Scientist: The target is a DUF4365 domain-containing protein from Henunavirus: MSQVSTETPEQILGREPAALERQALGDNFIPFHRIGDYVEGNHETGNGEIDAIVLFKIPNQGYVWACRFKGGTDYYPQDYLKKVAKPV

The starting nanobody, numbered sequentially, is: EVQLVESGGGVVQPGGSLRLSCVASRIISRSHAMAWYRQTPGNQRDWLATILSPGFTYYADSVKGRFTVSRDNAKNTVYLQMNSLRPEDTALYYCRDEVLDYWGQGTLVTVSS

This is the structural model for those sequences.
Amino acid sequence: MSQVSTETPEQILGREPAALERQALGDNFIPFHRIGDYVEGNHETGNGEIDAIVLFKIPNQGYVWACRFKGGTDYYPQDYLKKVAKPV
Amino acid sequence: EVQLVESGGGVVQPGGSLRLSCVASRIISRSHAMAWYRQTPGNQRDWLATILSPGFTYYADSVKGRFTVSRDNAKNTVYLQMNSLRPEDTALYYCRDEVLDYWGQGTLVTVSS
Repeated sequence: MSQVSTETPEQILGREPAALERQALGDNFIPFHRIGDYVEGNHETGNGEIDAIVLFKIPNQGYVWACRFKGGTDYYPQDYLKKVAKPV
Repeated sequence: EVQLVESGGGVVQPGGSLRLSCVASRIISRSHAMAWYRQTPGNQRDWLATILSPGFTYYADSVKGRFTVSRDNAKNTVYLQMNSLRPEDTALYYCRDEVLDYWGQGTLVTVSS
């Protein structure tokens, strides 16, 4: 866990990264979560499996990795999501 | 493609309030990050606020506590509520789709006594 793996940007995002995403990953700004992680949101969002991860630029405040739940359309900033065990 | 049309600008006294609207030609829920900017002549556009599709918001320090961004997905509209307006808030206000890089034409806000 302490050693950064040899994951490619495509392996991390499960798709070809946009130019800004490739730059961020190359600068070692790596999302906490991975495609397929089961995560807990807040009281309103519930739990689910991540099926997409994208980068948003927030001017003057930096970048935010955000995740979409499988079956959903909205992207939630990764800091609102906590990795949890999948239900049995 | 998305077309963005701002409205709600006008002339207001210092301390007053205005609500700006930005109507999109497509369902705004596909526009995952929408933002407001403003510009005075001869200057770069200044970022003010960003709202993500589920409703998370971010603000520039200069407007935090006075401006509130919100969205109504049913109306394909993003709003900027501006309170406690100051003369330095006088500018042309733009909305922007940050993902698709589309800009509106702007709506003018003038704050003067």

Colleague: Every structure here, like every gain, loss or unchanged result, is computed rather than measured.

Scientist: What happens when we change binder tyrosine 59 to glutamine? It sits in CDR2, hydrogen bonding through its backbone to target Gln61.

Colleague: The predicted effect is neutral, so the starting design remains the baseline. Gln59 makes the same bond, which needs no particular side chain.

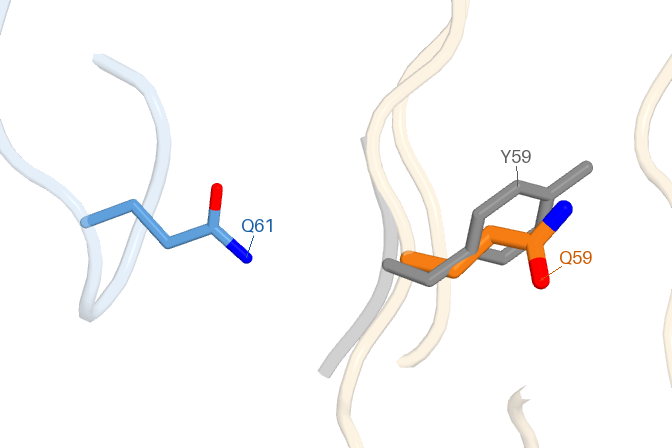
Tyrosine 59 to glutamine beside target Gln61, with the old side chain gray, the new one orange and the target blue. Throughout, dashed lines are the polar contacts of just the one model drawn; a bond that most other predictions lack is treated as absent in the text.

Scientist: What about phenylalanine 56 to aspartate with tyrosine 59 to arginine? Binder Phe56, also in CDR2, rests against target Tyr76, Pro77 and Tyr80.

Colleague: The pair ranks far lower, with no reliable binding pose. A charged aspartate probably suits those rings poorly, though the arginine may contribute.

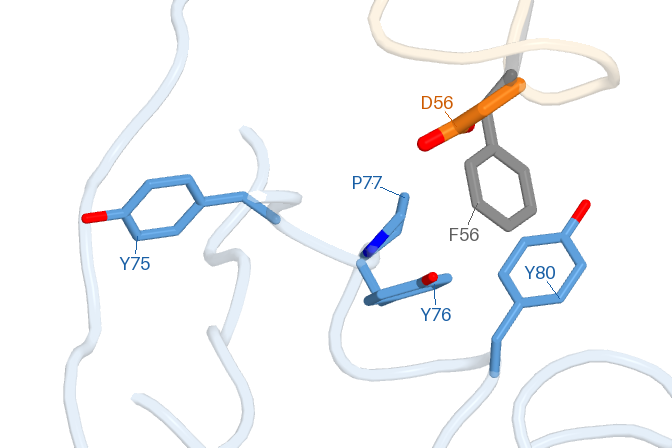
Phenylalanine 56 to aspartate, overlaid on the earlier pose near target Tyr76, Pro77 and Tyr80.

Scientist: Suppose we combine phenylalanine 56 to valine with leucine 52 to serine. Binder Leu52, in CDR2, touches the target's own Phe56 and Pro77.

Colleague: That is predicted to weaken binding greatly, and the binder's placement becomes uncertain. Both substitutions remove nonpolar surface, likely leaving the target's hydrophobic patch poorly covered.

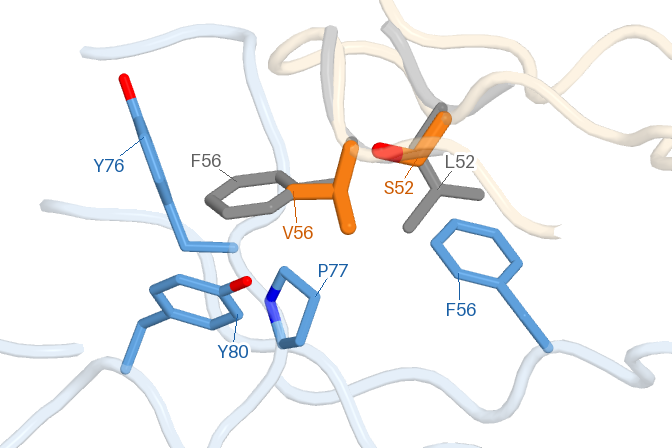
Phenylalanine 56 to valine and leucine 52 to serine, overlaid on the earlier pose near target Phe56, Tyr76, Pro77 and Tyr80.

Scientist: In CDR1, how about isoleucine 28 to threonine and histidine 32 to isoleucine? Ile28 has no consistent contact, while His32 lies against target Phe56 and Tyr75.

Colleague: The ranking hardly moves, and neither is kept. Thr28 still lacks a steady partner, and Ile32 meets the same two rings, so that packing apparently doesn't require histidine.

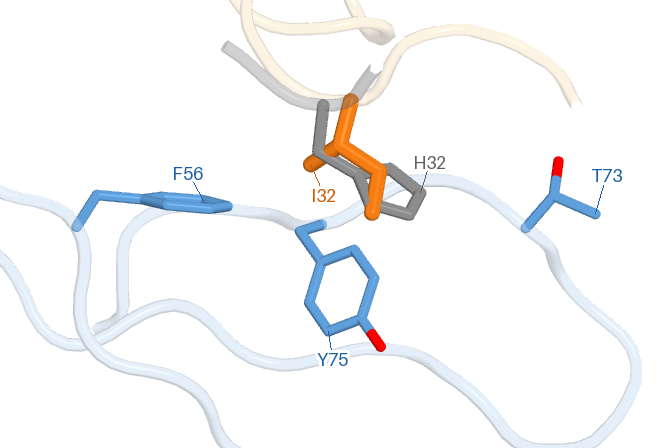
Histidine 32 to isoleucine, with target Phe56, Thr73 and Tyr75.

Scientist: And threonine 50 to arginine with tyrosine 59 to leucine? In CDR2, Thr50 grazes target Ile58 and Pro59, and Tyr59 has its backbone bond.

Colleague: The predicted effect is strongly negative, and no convincing pose emerges. A long, charged arginine may fit badly beside those nonpolar residues, but this trial doesn't separate the substitutions.

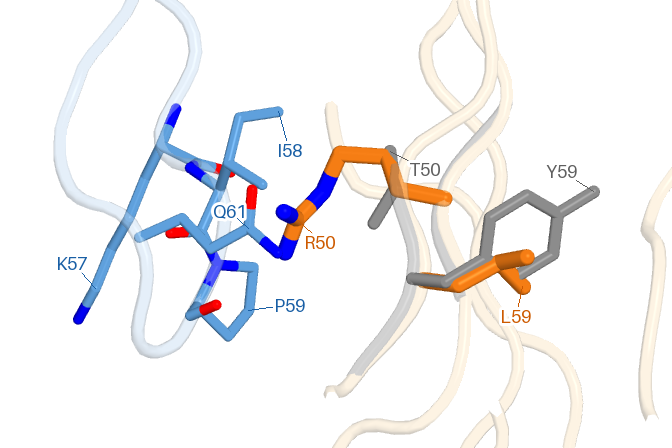
Threonine 50 to arginine and tyrosine 59 to leucine, overlaid on the earlier pose near target Lys57, Ile58, Pro59 and Gln61.

Scientist: What does leucine 52 to phenylalanine do alone, where the leucine meets target Phe56 and Pro77?

Colleague: It ranks far lower, without a dependable pose. Both side chains are hydrophobic, so shape is the likely problem: the rigid ring may not fit where leucine does.

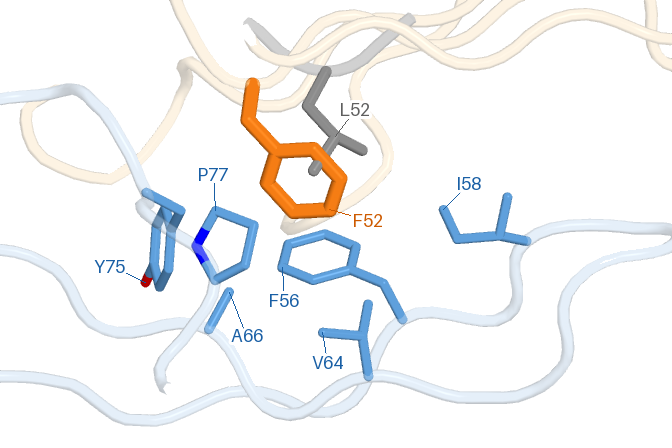
Leucine 52 to phenylalanine among target Phe56, Ile58, Tyr75 and Pro77.

Scientist: How about tyrosine 58 to phenylalanine in CDR2 and valine 99 to phenylalanine in CDR3? Tyr58 leans on target Ile58, and Val99 brushes target Phe56.

Colleague: Predicted binding is about the same, so the baseline stands. Binder Phe58 keeps its contact without the hydroxyl. Phe99 sits more fully against target Phe56, and the contacts don't explain why that brings no gain.

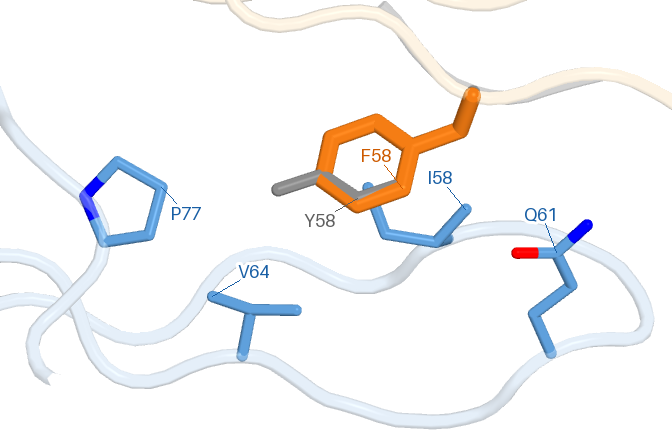
Tyrosine 58 to phenylalanine, with target Ile58, Gln61, Val64 and Pro77.

Scientist: What about serine 53 to glycine? This CDR2 serine hydrogen bonds to target Asp74.

Colleague: It is predicted to strengthen binding and becomes the baseline. Gly53 only skims target Asp74 and Tyr75, but the pose shifts, and binder Leu52 now packs against Tyr75 and forms a backbone-to-backbone hydrogen bond with it. Binder His32 moves from target Phe56 and Tyr75 to Thr73, while framework Trp47 loses target Gln61. Removing the side chain probably lets the two backbones approach.

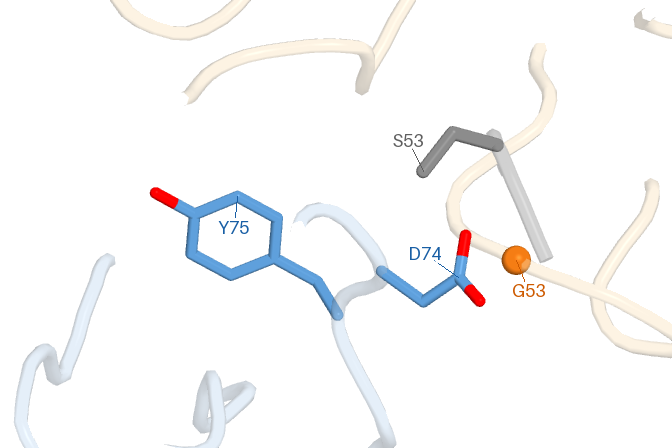
Serine 53 to glycine beside target Asp74 and Tyr75.

Scientist: From there, what about histidine 32 to tyrosine with glycine 53 to alanine? His32 contacts target Thr73, and Gly53 has only those light contacts.

Colleague: The predicted effect is positive, and both carry forward. Tyr32 keeps the packing on Thr73 and adds a hydrogen bond between their backbones. Ala53 nestles against target Asp74 and Tyr76, its methyl plausibly filling a small gap. Either substitution, or both, could be responsible.

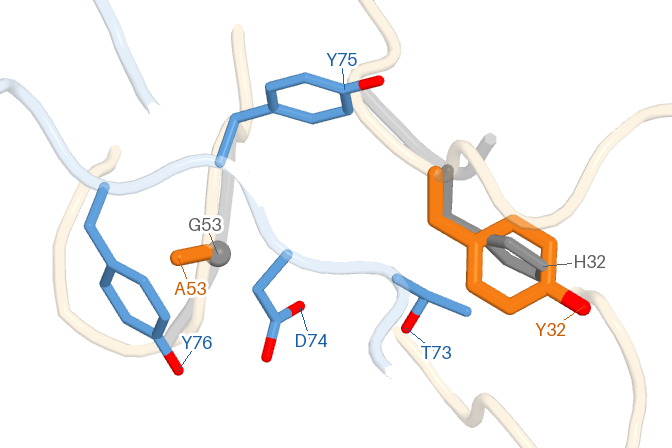
Glycine 53 to alanine and histidine 32 to tyrosine, with target Thr73, Asp74, Tyr75 and Tyr76.

Scientist: In CDR3, Glu98 rests on target Phe56. What comes of glutamate 98 to lysine?

Colleague: The design ranks far lower and cannot be placed confidently. Reversing the charge may bring repulsion from nearby target Lys57.

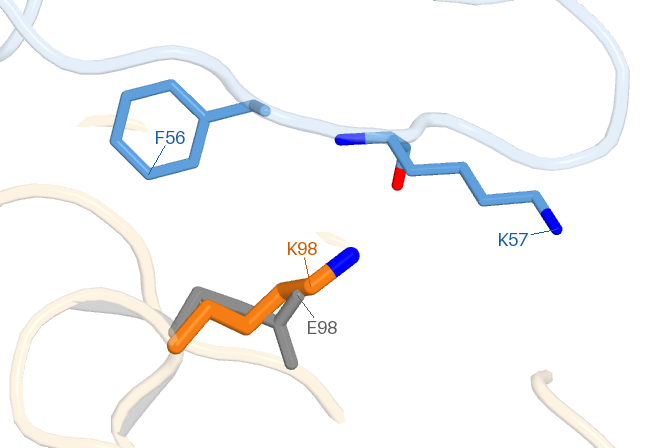
Glutamate 98 to lysine, overlaid on the earlier pose near target Phe56 and Lys57.

Scientist: And serine 31 to methionine with glycine 55 to lysine? Ser31 in CDR1 lightly touches target Arg68, Thr73 and Tyr75, while Gly55 in CDR2 has no regular partner.

Colleague: Together they are predicted to weaken binding sharply. Neither new residue holds a contact, and the pose shifts. Binder Leu52 loses its backbone bond and packing with target Tyr75, and Ala53 loses target Tyr76. Glycine may permit a loop shape that lysine disfavors, though the methionine could also matter.

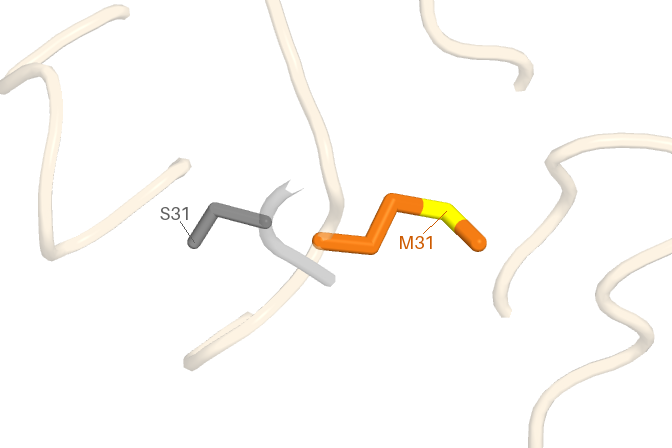
Serine 31 to methionine, with the old binder overlaid on the new pose and no target residue near enough to draw.

Scientist: What about arginine 30 to lysine? This CDR1 arginine forms a salt bridge with target Asp51 and hydrogen bonds to the backbone of target Gly72, close to the target's positive Arg68.

Colleague: The predicted effect is neutral, and Arg30 stays. Lys30 merely grazes target Gly72 and Thr73. Losing the attractions may be offset by less repulsion from Arg68.

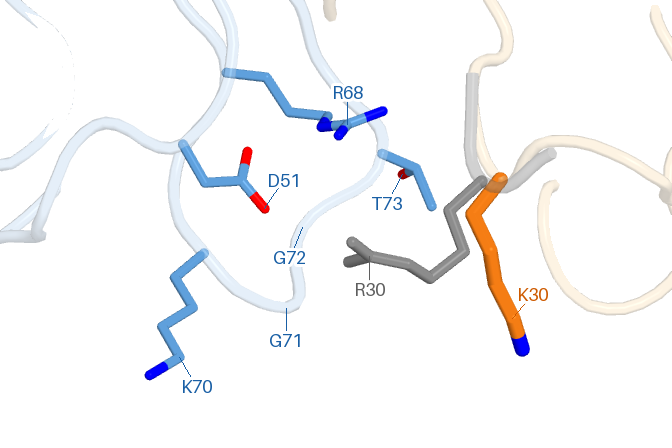
Arginine 30 to lysine, with target Asp51, Arg68, Gly72 and Thr73.

Scientist: Suppose arginine 30 to lysine accompanies glutamate 98 to lysine, changing the partners of target Asp51 and Phe56 together.

Colleague: That ranks far lower, with no trustworthy pose. The single substitutions point to Lys98 as the likely cause.

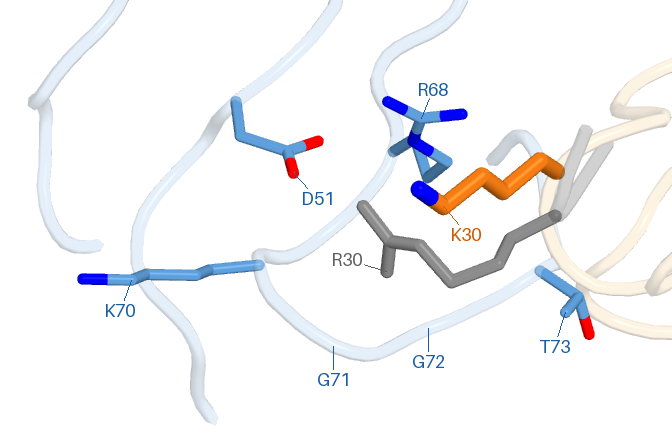
Arginine 30 to lysine, overlaid on the earlier pose near target Asp51, Arg68 and Gly72.

Scientist: How about phenylalanine 56 to methionine and tyrosine 58 to valine? Binder Phe56 covers target Tyr76, Pro77 and Tyr80, and Tyr58 now meets target Ile58 and Gln61.

Colleague: The predicted effect is heavily negative, leaving the pose unresolved. Both replacements are nonpolar, which suggests that at least one position needs the broad face of a ring.

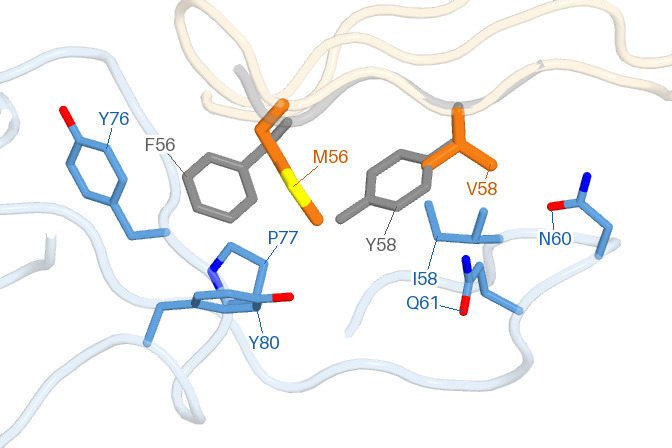
Phenylalanine 56 to methionine and tyrosine 58 to valine, overlaid on the earlier pose near target Ile58, Gln61, Tyr76, Pro77 and Tyr80.

Scientist: What about serine 31 to methionine with glutamate 98 to tryptophan? Ser31 has its glancing contacts around target Thr73, and Glu98 lies on target Phe56.

Colleague: The pair ranks higher and becomes the baseline. Trp98 spreads across target Phe56, Ile58 and Pro59, while Met31 just brushes Thr73. Binder Arg30 gains packing with target Thr73, and Tyr32 with target Arg68 and Tyr75. Binder Thr50 loses target Ile58, and binder Arg71 loses a salt bridge to target Asp74. The large indole covering hydrophobic surface is a plausible explanation, though it isn't tested alone.

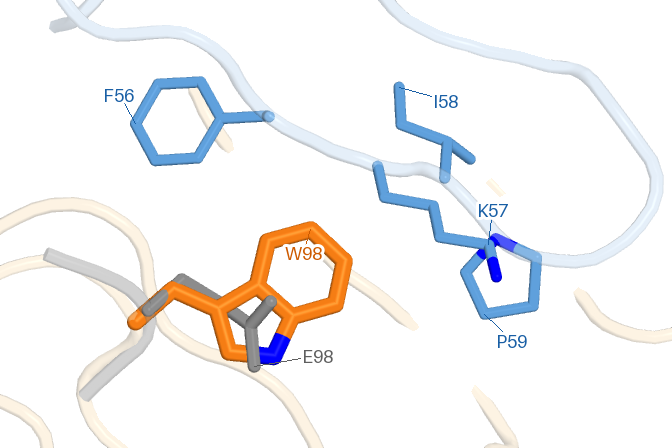
Glutamate 98 to tryptophan, with target Phe56, Lys57, Ile58 and Pro59.

Scientist: And alanine 53 to valine with tyrosine 59 to arginine? Ala53 sits against target Asp74 and Tyr76, while Tyr59 now scarcely reaches target Asn60 and Gln61.

Colleague: This is predicted to weaken binding greatly, with no clear pose. Branched valine may crowd the closely paired backbones. However, Arg59 also appears in an earlier pair that ranks far lower, so it may share the blame.

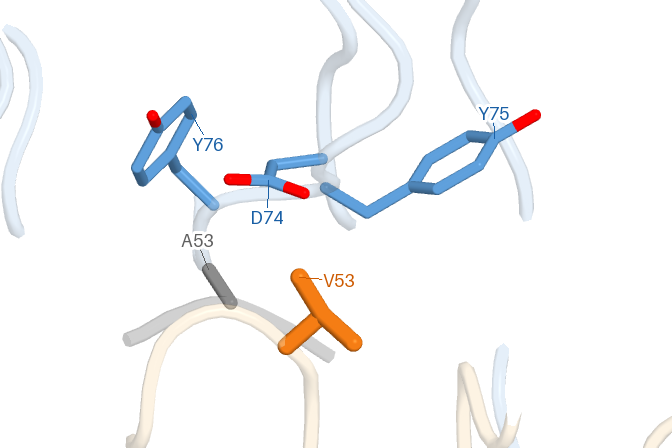
Alanine 53 to valine beside target Asp74, Tyr75 and Tyr76.

Scientist: What about tyrosine 32 to phenylalanine and alanine 53 to tyrosine? Tyr32 contacts target Arg68, Thr73 and Tyr75, and Ala53 still meets target Asp74 and Tyr76.

Colleague: The variant ranks far lower, and its placement is uncertain. Tyrosine probably overfills the space at 53, although losing the hydroxyl at 32 may also cost something.

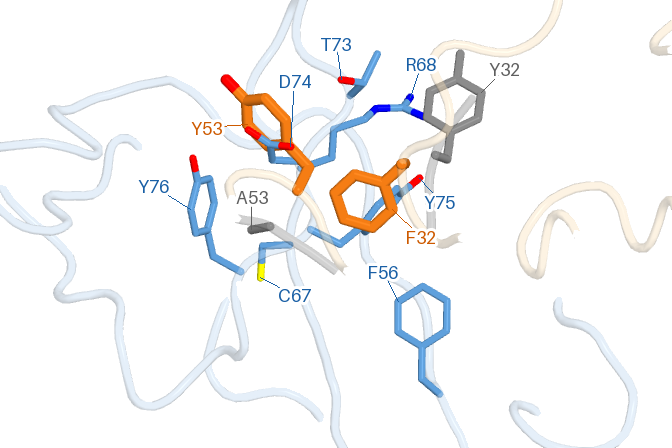
Tyrosine 32 to phenylalanine and alanine 53 to tyrosine, overlaid on the earlier pose near target Arg68, Thr73, Asp74, Tyr75 and Tyr76.

Scientist: Which design is best overall?

Colleague: The one carrying serine 31 to methionine, histidine 32 to tyrosine, serine 53 to alanine and glutamate 98 to tryptophan. It ranks far higher than the start, with a confidently predicted interface: EVQLVESGGGVVQPGGSLRLSCVASRIISRMYAMAWYRQTPGNQRDWLATILAPGFTYYADSVKGRFTVSRDNAKNTVYLQMNSLRPEDTALYYCRDWVLDYWGQGTLVTVSS

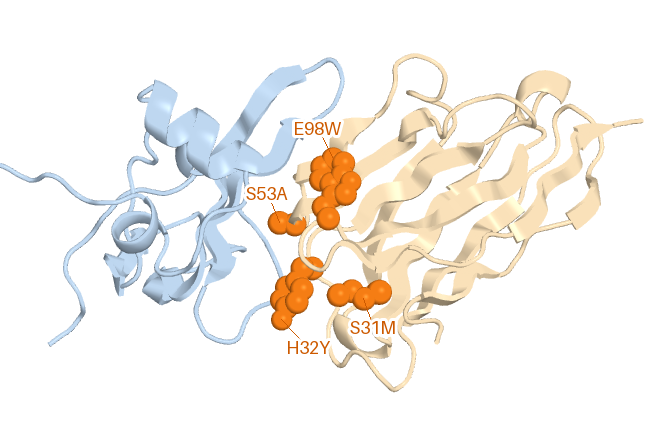
The final complex, with the target pale blue, the binder pale orange and side chains that differ from the start as orange spheres.

Scientist: So what does this target want from a binder?

Colleague: The predictions favor broad nonpolar cover over target Phe56, Ile58 and Pro59, supplied by binder Trp98, Trp47 and Tyr58, with Ala33 and Val99 alongside. Phenylalanine also appears acceptable at binder position 58, and is favored at 56, against target Tyr76, Pro77 and Tyr80.

They also favor a close approach to the target loop from Thr73 to Tyr76. In the binder, that means leucine at 52, its backbone bonded to target Tyr75, and a tiny residue such as alanine or glycine at 53. Binder Tyr32 packs along the same loop, and position 30 accepts arginine or lysine.

The clearest things to avoid are lysine at 98 and phenylalanine at 52. With less certainty, because they come from paired substitutions, the predictions also disfavor serine at 52, bulk at 53, losing the rings at 56 and 58, and positive side chains at 50, 55 or 59.